The target is a pyridoxamine 5'-phosphate oxidase family protein from Citricoccus, or possibly one domain of it. Its site is a stretch of strands with exposed hydrophobic side chains, bordered by loops and several charged residues.

Target sequence: MNTSITDPVLTGHMKQMLDAQLAFVTTVTDERTPHVAPKGSLNAWSETELWFHDTQAGQTLANIRAGSLVEVAVVDREQRNGYRFLGAPVVHDDGPVFEEAARRRAERGKSAPEAVVVVRLQHIESFRPLTTPEA

Starting sequence of the 86-residue minibinder: MSEAYEKVLREARSLGLDDPREAAAILIGFMFDGPEAFGVSPREQRRVLRRLIPAEDVDPEDWERAAEVFEELEEEGELFDEDDDD

Co-folded model of the target and the binder:
């Protein structure tokens, strides 16, 4: 058996990283041009899904609507460790998922988002910078 | 198009990363090690970040945290509107 990604599940350390670190969402255009957006709302939605709120409806959301998968990076600068999460996004701009995001944002004095993206995880890898700390 | 941007993408490809999404995610990680980790100057790193992370795609609520991640670049934060034509 290889390192299968058919059922990646979030671990406790992954959830701690997502809660503590600013996540970066990467997507591509149809022309394969990469774009990155920080998403402070990025966190676990379930054991096998992430979610984030998008308030700009900018290039990241446009790429997703055009069919891009998303890759999420979180890095702990002090530990020099982190994770990359690949997944299939689904956009919610109404309905129960959207309303839950709006409700949570309102509790923190924030307006509703333009959309909520739920990412069904397909693959998770540990993420380390190319340079390692001195021994 | 910034020469540094293309150089960083070539470095990612030399590591066997063909997916631009993966390359971009790893480039974010490299910024935590400093620009010298992949052979670019701080000015070149700033140009790469502006290319990858367009200001208009950043949610307003994330600006402060994003600025903390790019602390060296934000010391000259008034330069966020630098000419992106190279």
């Amino acid at each position: 058996m290889n390192t299968s990604i058919t059922d990646p599940v979030l671990t406790g350390h992954m959830k701690q990283m997502l809660d503590a670190q600013l996540a970066f969402v990467t997507t591509v255009t149809d022309e394969r041009t990469p774009h990155v957006a920080p998403k402070g709302s990025l966190n676990a939605w379930s054991e096998t899904e992430l979610w984030f709120h998008d308030t700009q409806a900018g290039q990241t959301l446009a790429n997703i609507r055009a069919g891009s998968l998303v890759e999420v990076a979180v890095v702990d600068r002090e530990q020099r460790n982190g994770y990359r999460f690949l997944g299939a996004p689904v956009v919610h701009d109404d309905g129960p998922v959207f309303e839950e995001a709006a409700r949570r944002r309102a509790e923190r004095g924030k307006s509703a988002p333009e959309a909520v993206v739920v990412v069904r995880l397909q693959h998770i890898e540990s993420f380390r910078p190319l340079t390692t700390p001195e021994a | 198009m910034s020469e540094a941007y293309e150089k960083v993408l070539r470095e990612a490809r030399s590591l066997g990363l063909d997916d631009p999404r993966e390359a971009a995610a790893i480039l974010i990680g490299f910024m935590f090690d400093g620009p010298e980790a992949f052979g670019v100057s701080p000015r070149e790193q700033r140009r790469v970040l502006r290319r990858l992370i367009p200001a208009e795609d950043v949610d307003p609520e994330d600006w402060e945290r994003a600025a903390e991640v790019f602390e060296e670049l934000e010391e000259e934060g008034e330069l966020f509107d630098e000419d992106d034509d190279d």

All structures and binding changes here are computed predictions, not experimental observations. Each candidate makes swaps in the binder and is compared with the parent sequence, the best design so far.

## Candidate 1

The swap is L to Y at position 17, a loop residue with no steady target contact. Predicted binding is improved, and this becomes the parent sequence. Y17 packs against target R84 and hydrogen-bonds to it, probably adding an anchor, though the pose also shifts.

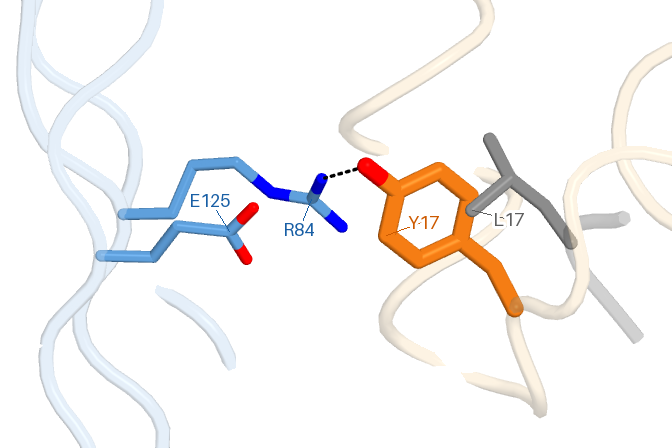
L to Y at position 17 near target R84 and E125, with the old side chain gray, the new one orange and target residues blue. Each close-up shows one of several predicted models, with close polar atoms joined by dashes; some don't hold up in repeat predictions, and the text doesn't count them.

## Candidate 2

Three swaps come together: Y to F at position 17, P to R at 60 and E to L at 61. Y17 hydrogen-bonds to target R84, P60 rests on target Q56, and E61 forms salt bridges with target R105 and K110. Predicted binding is much weaker, with no reliable pose. Losing the hydroxyl, losing the acid or adding positive charge near basic residues could each contribute.

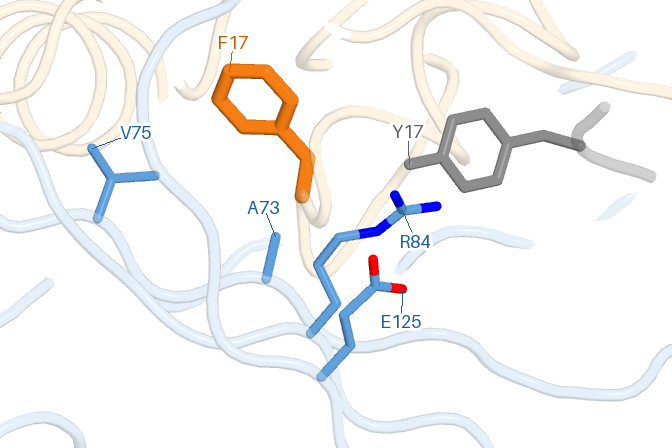
Y to F at position 17, laid onto the parent's pose, near target R84 and E125.

## Candidate 3

This candidate changes Y to H at position 5, L to A at 27 and E to Q at 61. Y5 grazes target T33 and P34, L27 lies against target F24, and E61 pairs with target R105 and K110. It scores far below the parent sequence and has no dependable placement. Lost hydrophobic bulk and lost charge are both plausible causes.

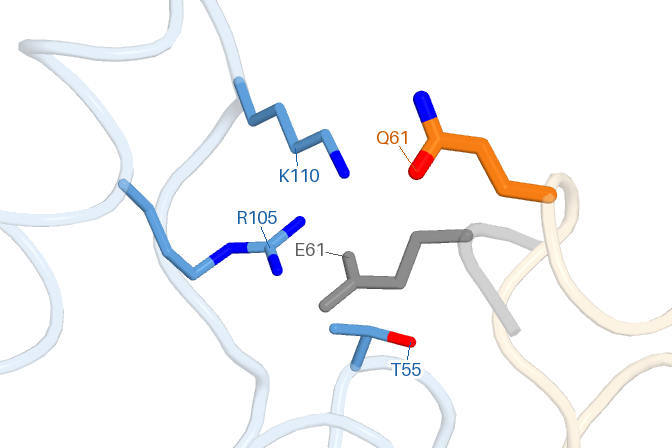
E to Q at position 61 near target T55, R105 and K110.

## Candidate 4

The second helix takes A to G at position 24 and L to K at 27, residues that contact target E71 and F24, respectively. The modelled interaction gets much weaker, and the pose is uncertain. Glycine may loosen the helix, while lysine brings a charge to an aromatic surface.

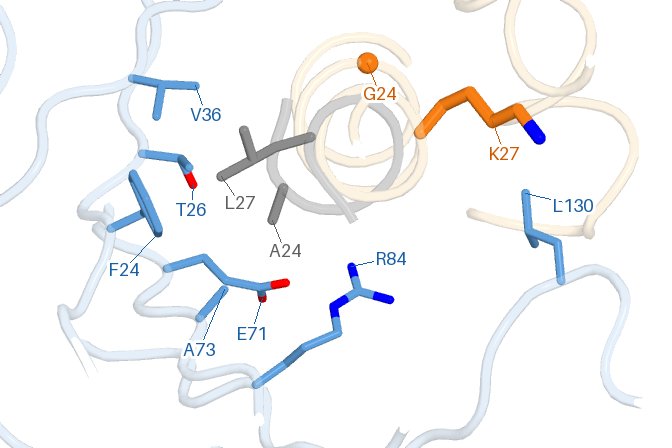
A to G at position 24 and L to K at 27, laid onto the parent's pose, near target F24 and E71.

## Candidate 5

The swaps are Y to N at position 5 and P to Q at 20. Y5 only brushes the target, whereas P20 nestles against target T26, T27, L69 and V70, with a backbone hydrogen bond to T26. Predicted binding is reduced. N5 has no steady contact, and Q20 touches only target V28 and L69, suggesting that compact proline fits better.

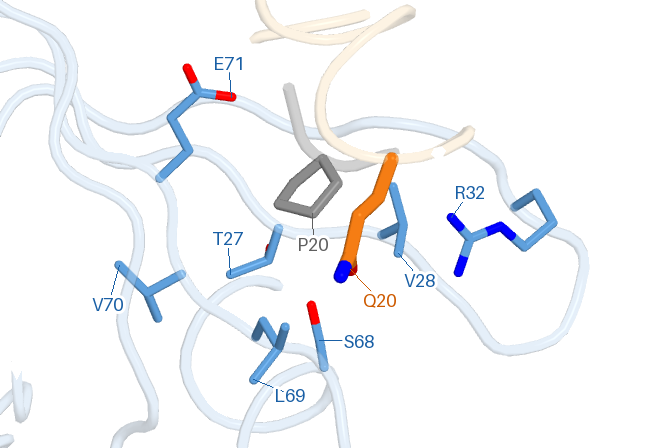
P to Q at position 20 near target T27, V28, L69 and V70.

## Candidate 6

Here D goes to N at position 59 and A to I at 66. D59 forms a salt bridge with target K39 and hydrogen bonds with target T55 and Q56, though it lies near the like-charged target D54. A66 touches target P38. The pair is predicted to be deleterious. N59 still hydrogen-bonds to T55 and I66 still meets P38, but the salt bridge is gone. That loss, or extra bulk at 66, may be responsible.

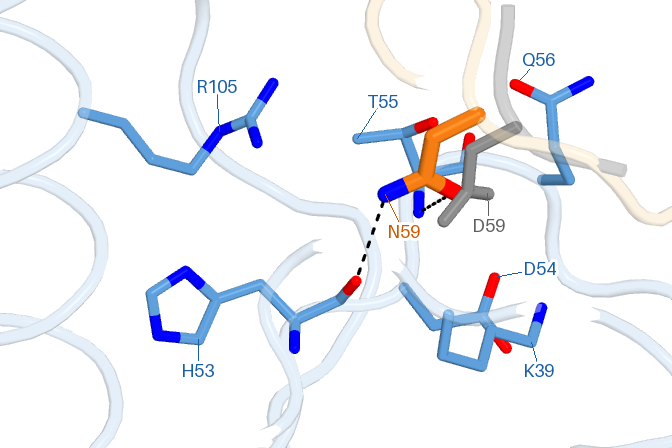
D to N at position 59 near target K39, D54, T55 and Q56.

## Candidate 7

Two acids become amides: D to Q at position 62 and E to Q at 72. D62 lies against target K39 and hydrogen-bonds to the backbone of target G40, while E72 pairs with target R77. Predicted binding is sharply reduced, and no pose is trustworthy. Both charges probably suit their basic neighbors, but their effects cannot be separated.

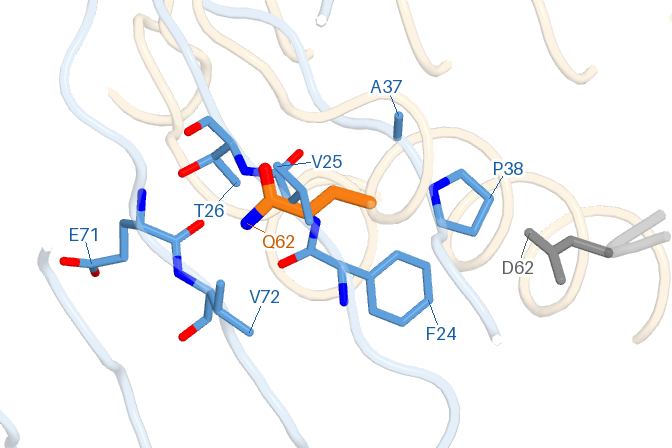
D to Q at position 62, laid onto the parent's pose, near target A37 and P38.

## Candidate 8

The single swap is I to W at position 53, a loop residue resting on target V36. This scores below the parent sequence. W53 reaches target F24 and P38 instead, while binder M31 and F32 lose contacts. The large ring may displace the second helix.

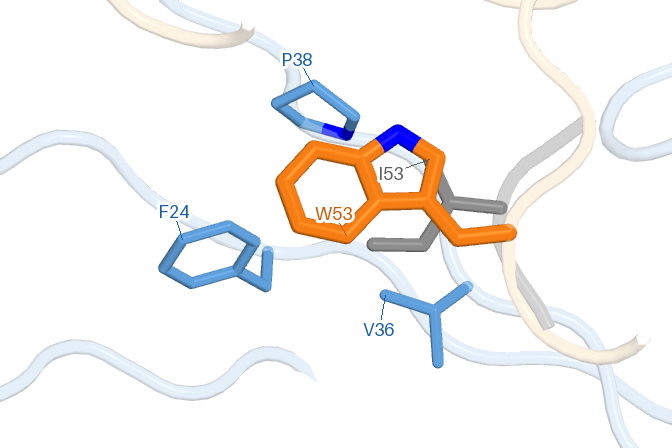
I to W at position 53 near target F24, V36 and P38.

## Candidate 9

The swaps are R to S at position 21 and V to I at 58. R21 packs against target E71 and L86, its backbone hydrogen-bonding to target R84, and V58 touches target P38. The modelled interaction gets stronger, and both swaps carry forward. S21 hydrogen-bonds to E71, and I58 stays on P38. The new hydrogen bond or fuller hydrophobic packing could explain the gain.

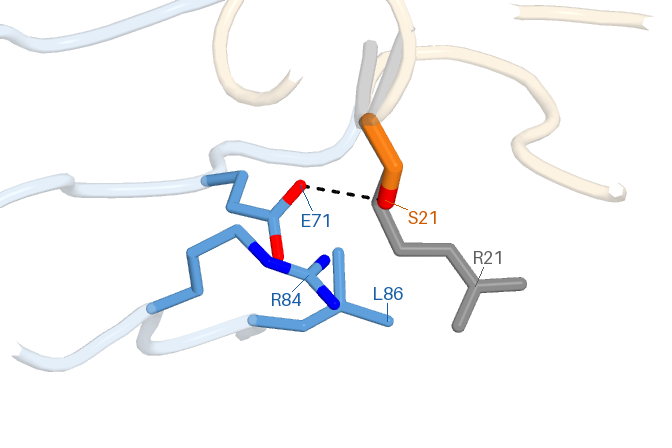
R to S at position 21 near target E71, R84 and L86.

## Candidate 10

This candidate has D to W at position 19 and A to L at 66. D19 contacts target V28 and forms a salt bridge with target R32, while A66 meets target P38. Predicted binding is far weaker, without a credible pose. Both replacements are bulky, so crowding is a reasonable guess.

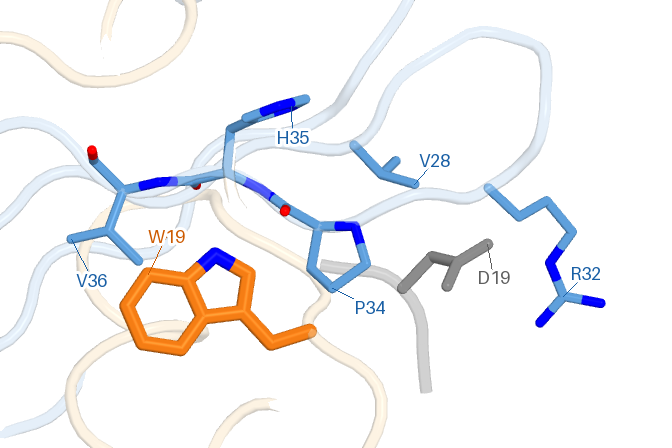
D to W at position 19, laid onto the parent's pose, near target V28, R32 and P34.

## Candidate 11

The only swap is L to Y at position 27, which sits against target F24. Predicted binding is reduced. Y27 keeps that contact, but binder M31 loses its hold on target F24 and V75. The larger ring seems to disturb neighboring packing.

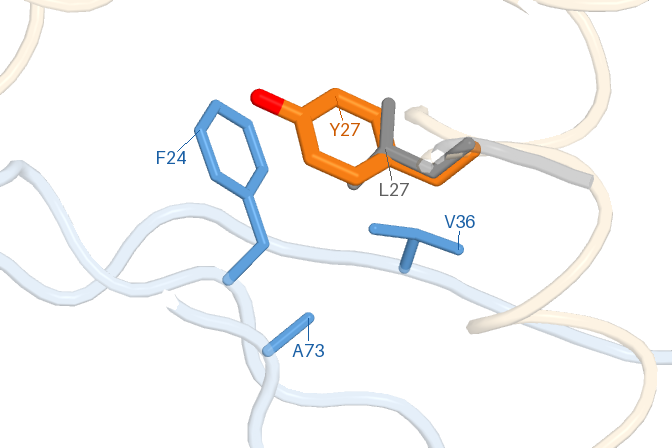
L to Y at position 27 near target F24, V36 and A73.

## Candidate 12

Here Y goes to D at position 5 and I to F at 58. Y5 skims target T33 and P34, and I58 rests on target P38. The candidate scores far below the parent sequence, with its placement unresolved. Phenylalanine may fit poorly against P38, or aspartate may unsettle the first helix.

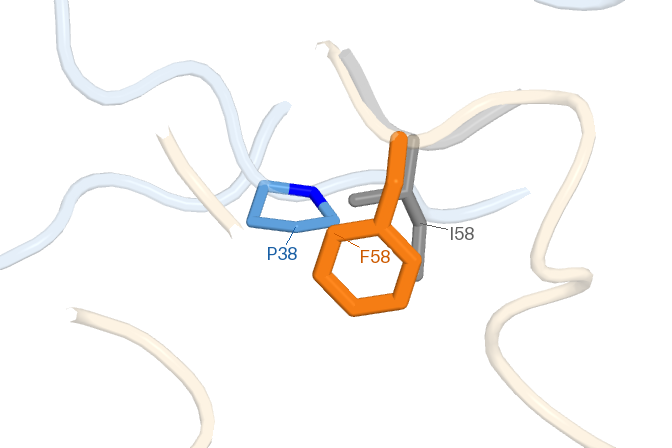
I to F at position 58 beside target P38.

## Candidate 13

The swaps are D to E at position 18, F to L at 32 and E to A at 68. D18 pairs with target R32, F32 contacts target V75, R80, N81, F127 and P129, and E68 has no steady partner. The set is predicted to be beneficial and joins the parent sequence. L32 keeps V75, F127 and R80, including a backbone hydrogen bond to the last. Neither E18 nor A68 makes steady contact, and binder E22 now pairs with R32. These contacts do not clearly explain the gain.

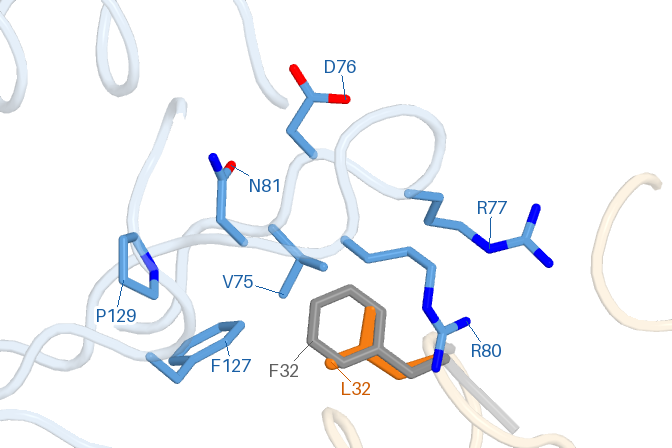
F to L at position 32 near target V75, R80 and F127.

## Candidate 14

The fourth helix takes D to Q at position 62 and R to N at 65. D62 engages target K39 and G40, and R65 leans on target L22. The modelled interaction gets much weaker, leaving no reliable pose. Q62 has now accompanied two large drops, which implicates it, although it is never tested alone.

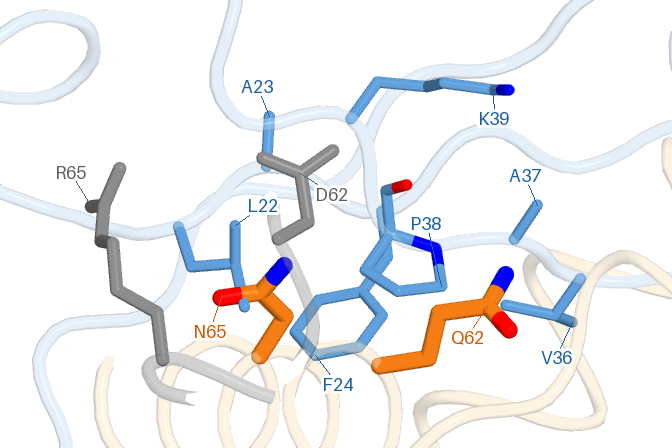
D to Q at position 62 and R to N at 65, laid onto the parent's pose, near target L22 and K39.

## Candidate 15

The swaps are I to V at position 53, which touches target V36, and L to E at 79, which has no steady target contact. Predicted binding is greatly reduced. V53 still meets V36 and E79 stays unengaged, while binder L9, R13 and P20 lose contacts. The contacts at the swapped positions do not account for so large a drop.

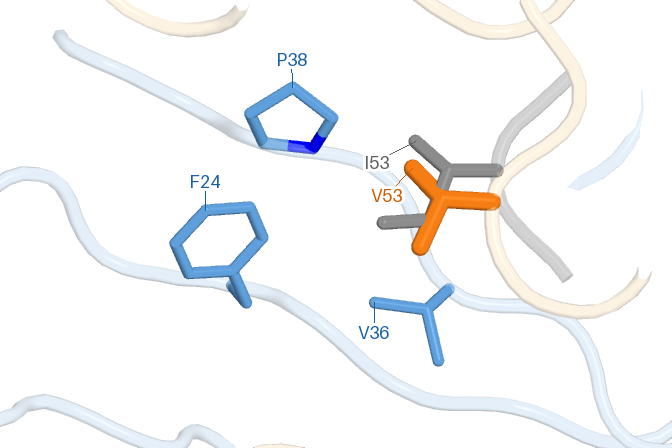
I to V at position 53 near target F24, V36 and P38.

## Candidate 16

The lone swap is I to S at position 58, against target P38. It is predicted to be deleterious. S58 still touches P38 and hydrogen-bonds to its backbone, but the salt bridge between binder D59 and target K39 disappears, among other contacts. Isoleucine's hydrophobic bulk probably helps position this loop.

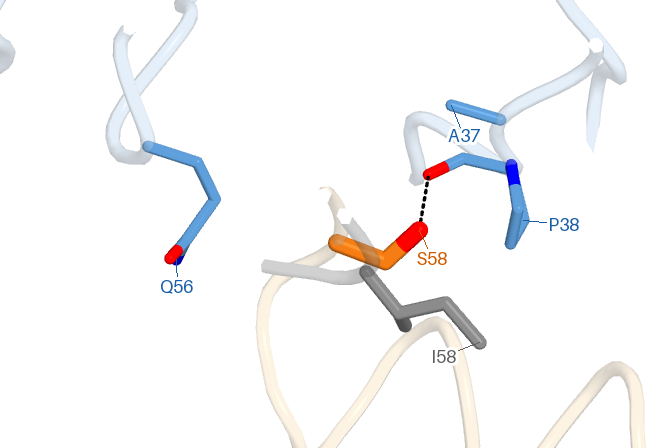
I to S at position 58 near target A37, P38 and Q56.

## Candidate 17

This candidate changes M to S at position 1 and D to G at 19. M1 has no steady target contact, while D19 touches target V28 and pairs with target R32. Predicted binding is stronger, and both swaps are kept. S1 remains unengaged and G19 only grazes V28, so the salt bridge appears dispensable. Glycine may ease the turn into the second helix, though the contacts offer no explanation.

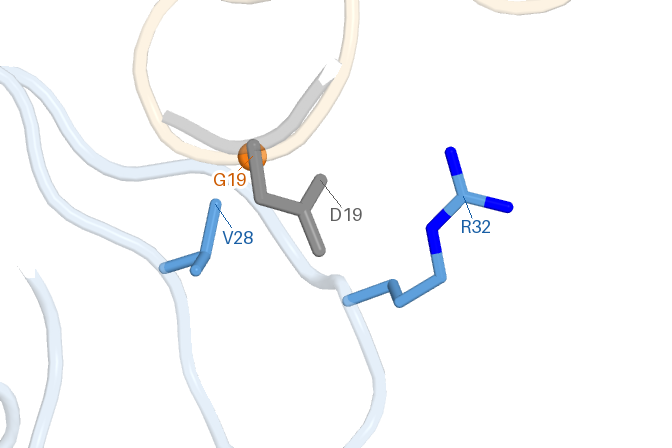
D to G at position 19 near target V28 and R32.

## What the predictions favor

Candidate 17 is the best design overall, with a confidently modelled interface and predicted binding far stronger than at the start. It accumulates the swaps of candidates 1, 9, 13 and 17.

Final sequence: SSEAYEKVLREARSLGYEGPSEAAAILIGFMLDGPEAFGVSPREQRRVLRRLIPAEDIDPEDWERAAAVFEELEEEGELFDEDDDD

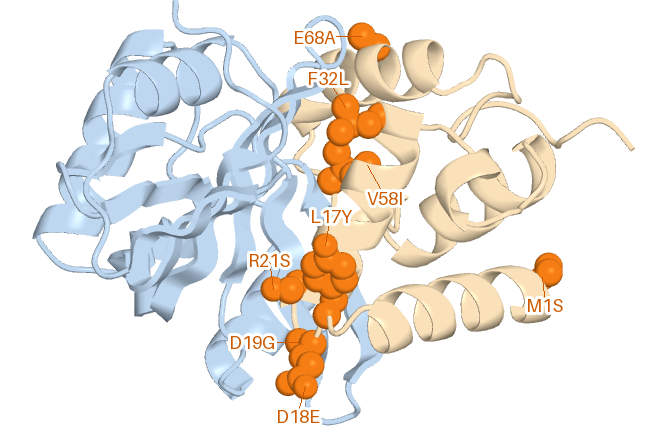
The final complex, with the target pale blue, the binder pale orange and side chains that differ from the start as orange spheres.

The predictions favor medium-sized aliphatic side chains across the target's hydrophobic surface: binder L27 on target F24, I53 on V36, I58 on P38, and L32 on V75 and F127. Single swaps argue against large aromatics at 27 and 53, and against serine at 58. Binder Y17 against target R84 is the one gain traced to a single swap.

Combined swaps give less certain guidance. They favor compact binder residues, namely G19, P20, S21 and A24 near target T26, V28 and E71, and A66 against target P38. They also favor acids facing the target's basic rim: binder D59 and D62 at K39, E61 at R105, and E72 at R77. Avoid neutralizing those acids or adding bulk where small residues already fit.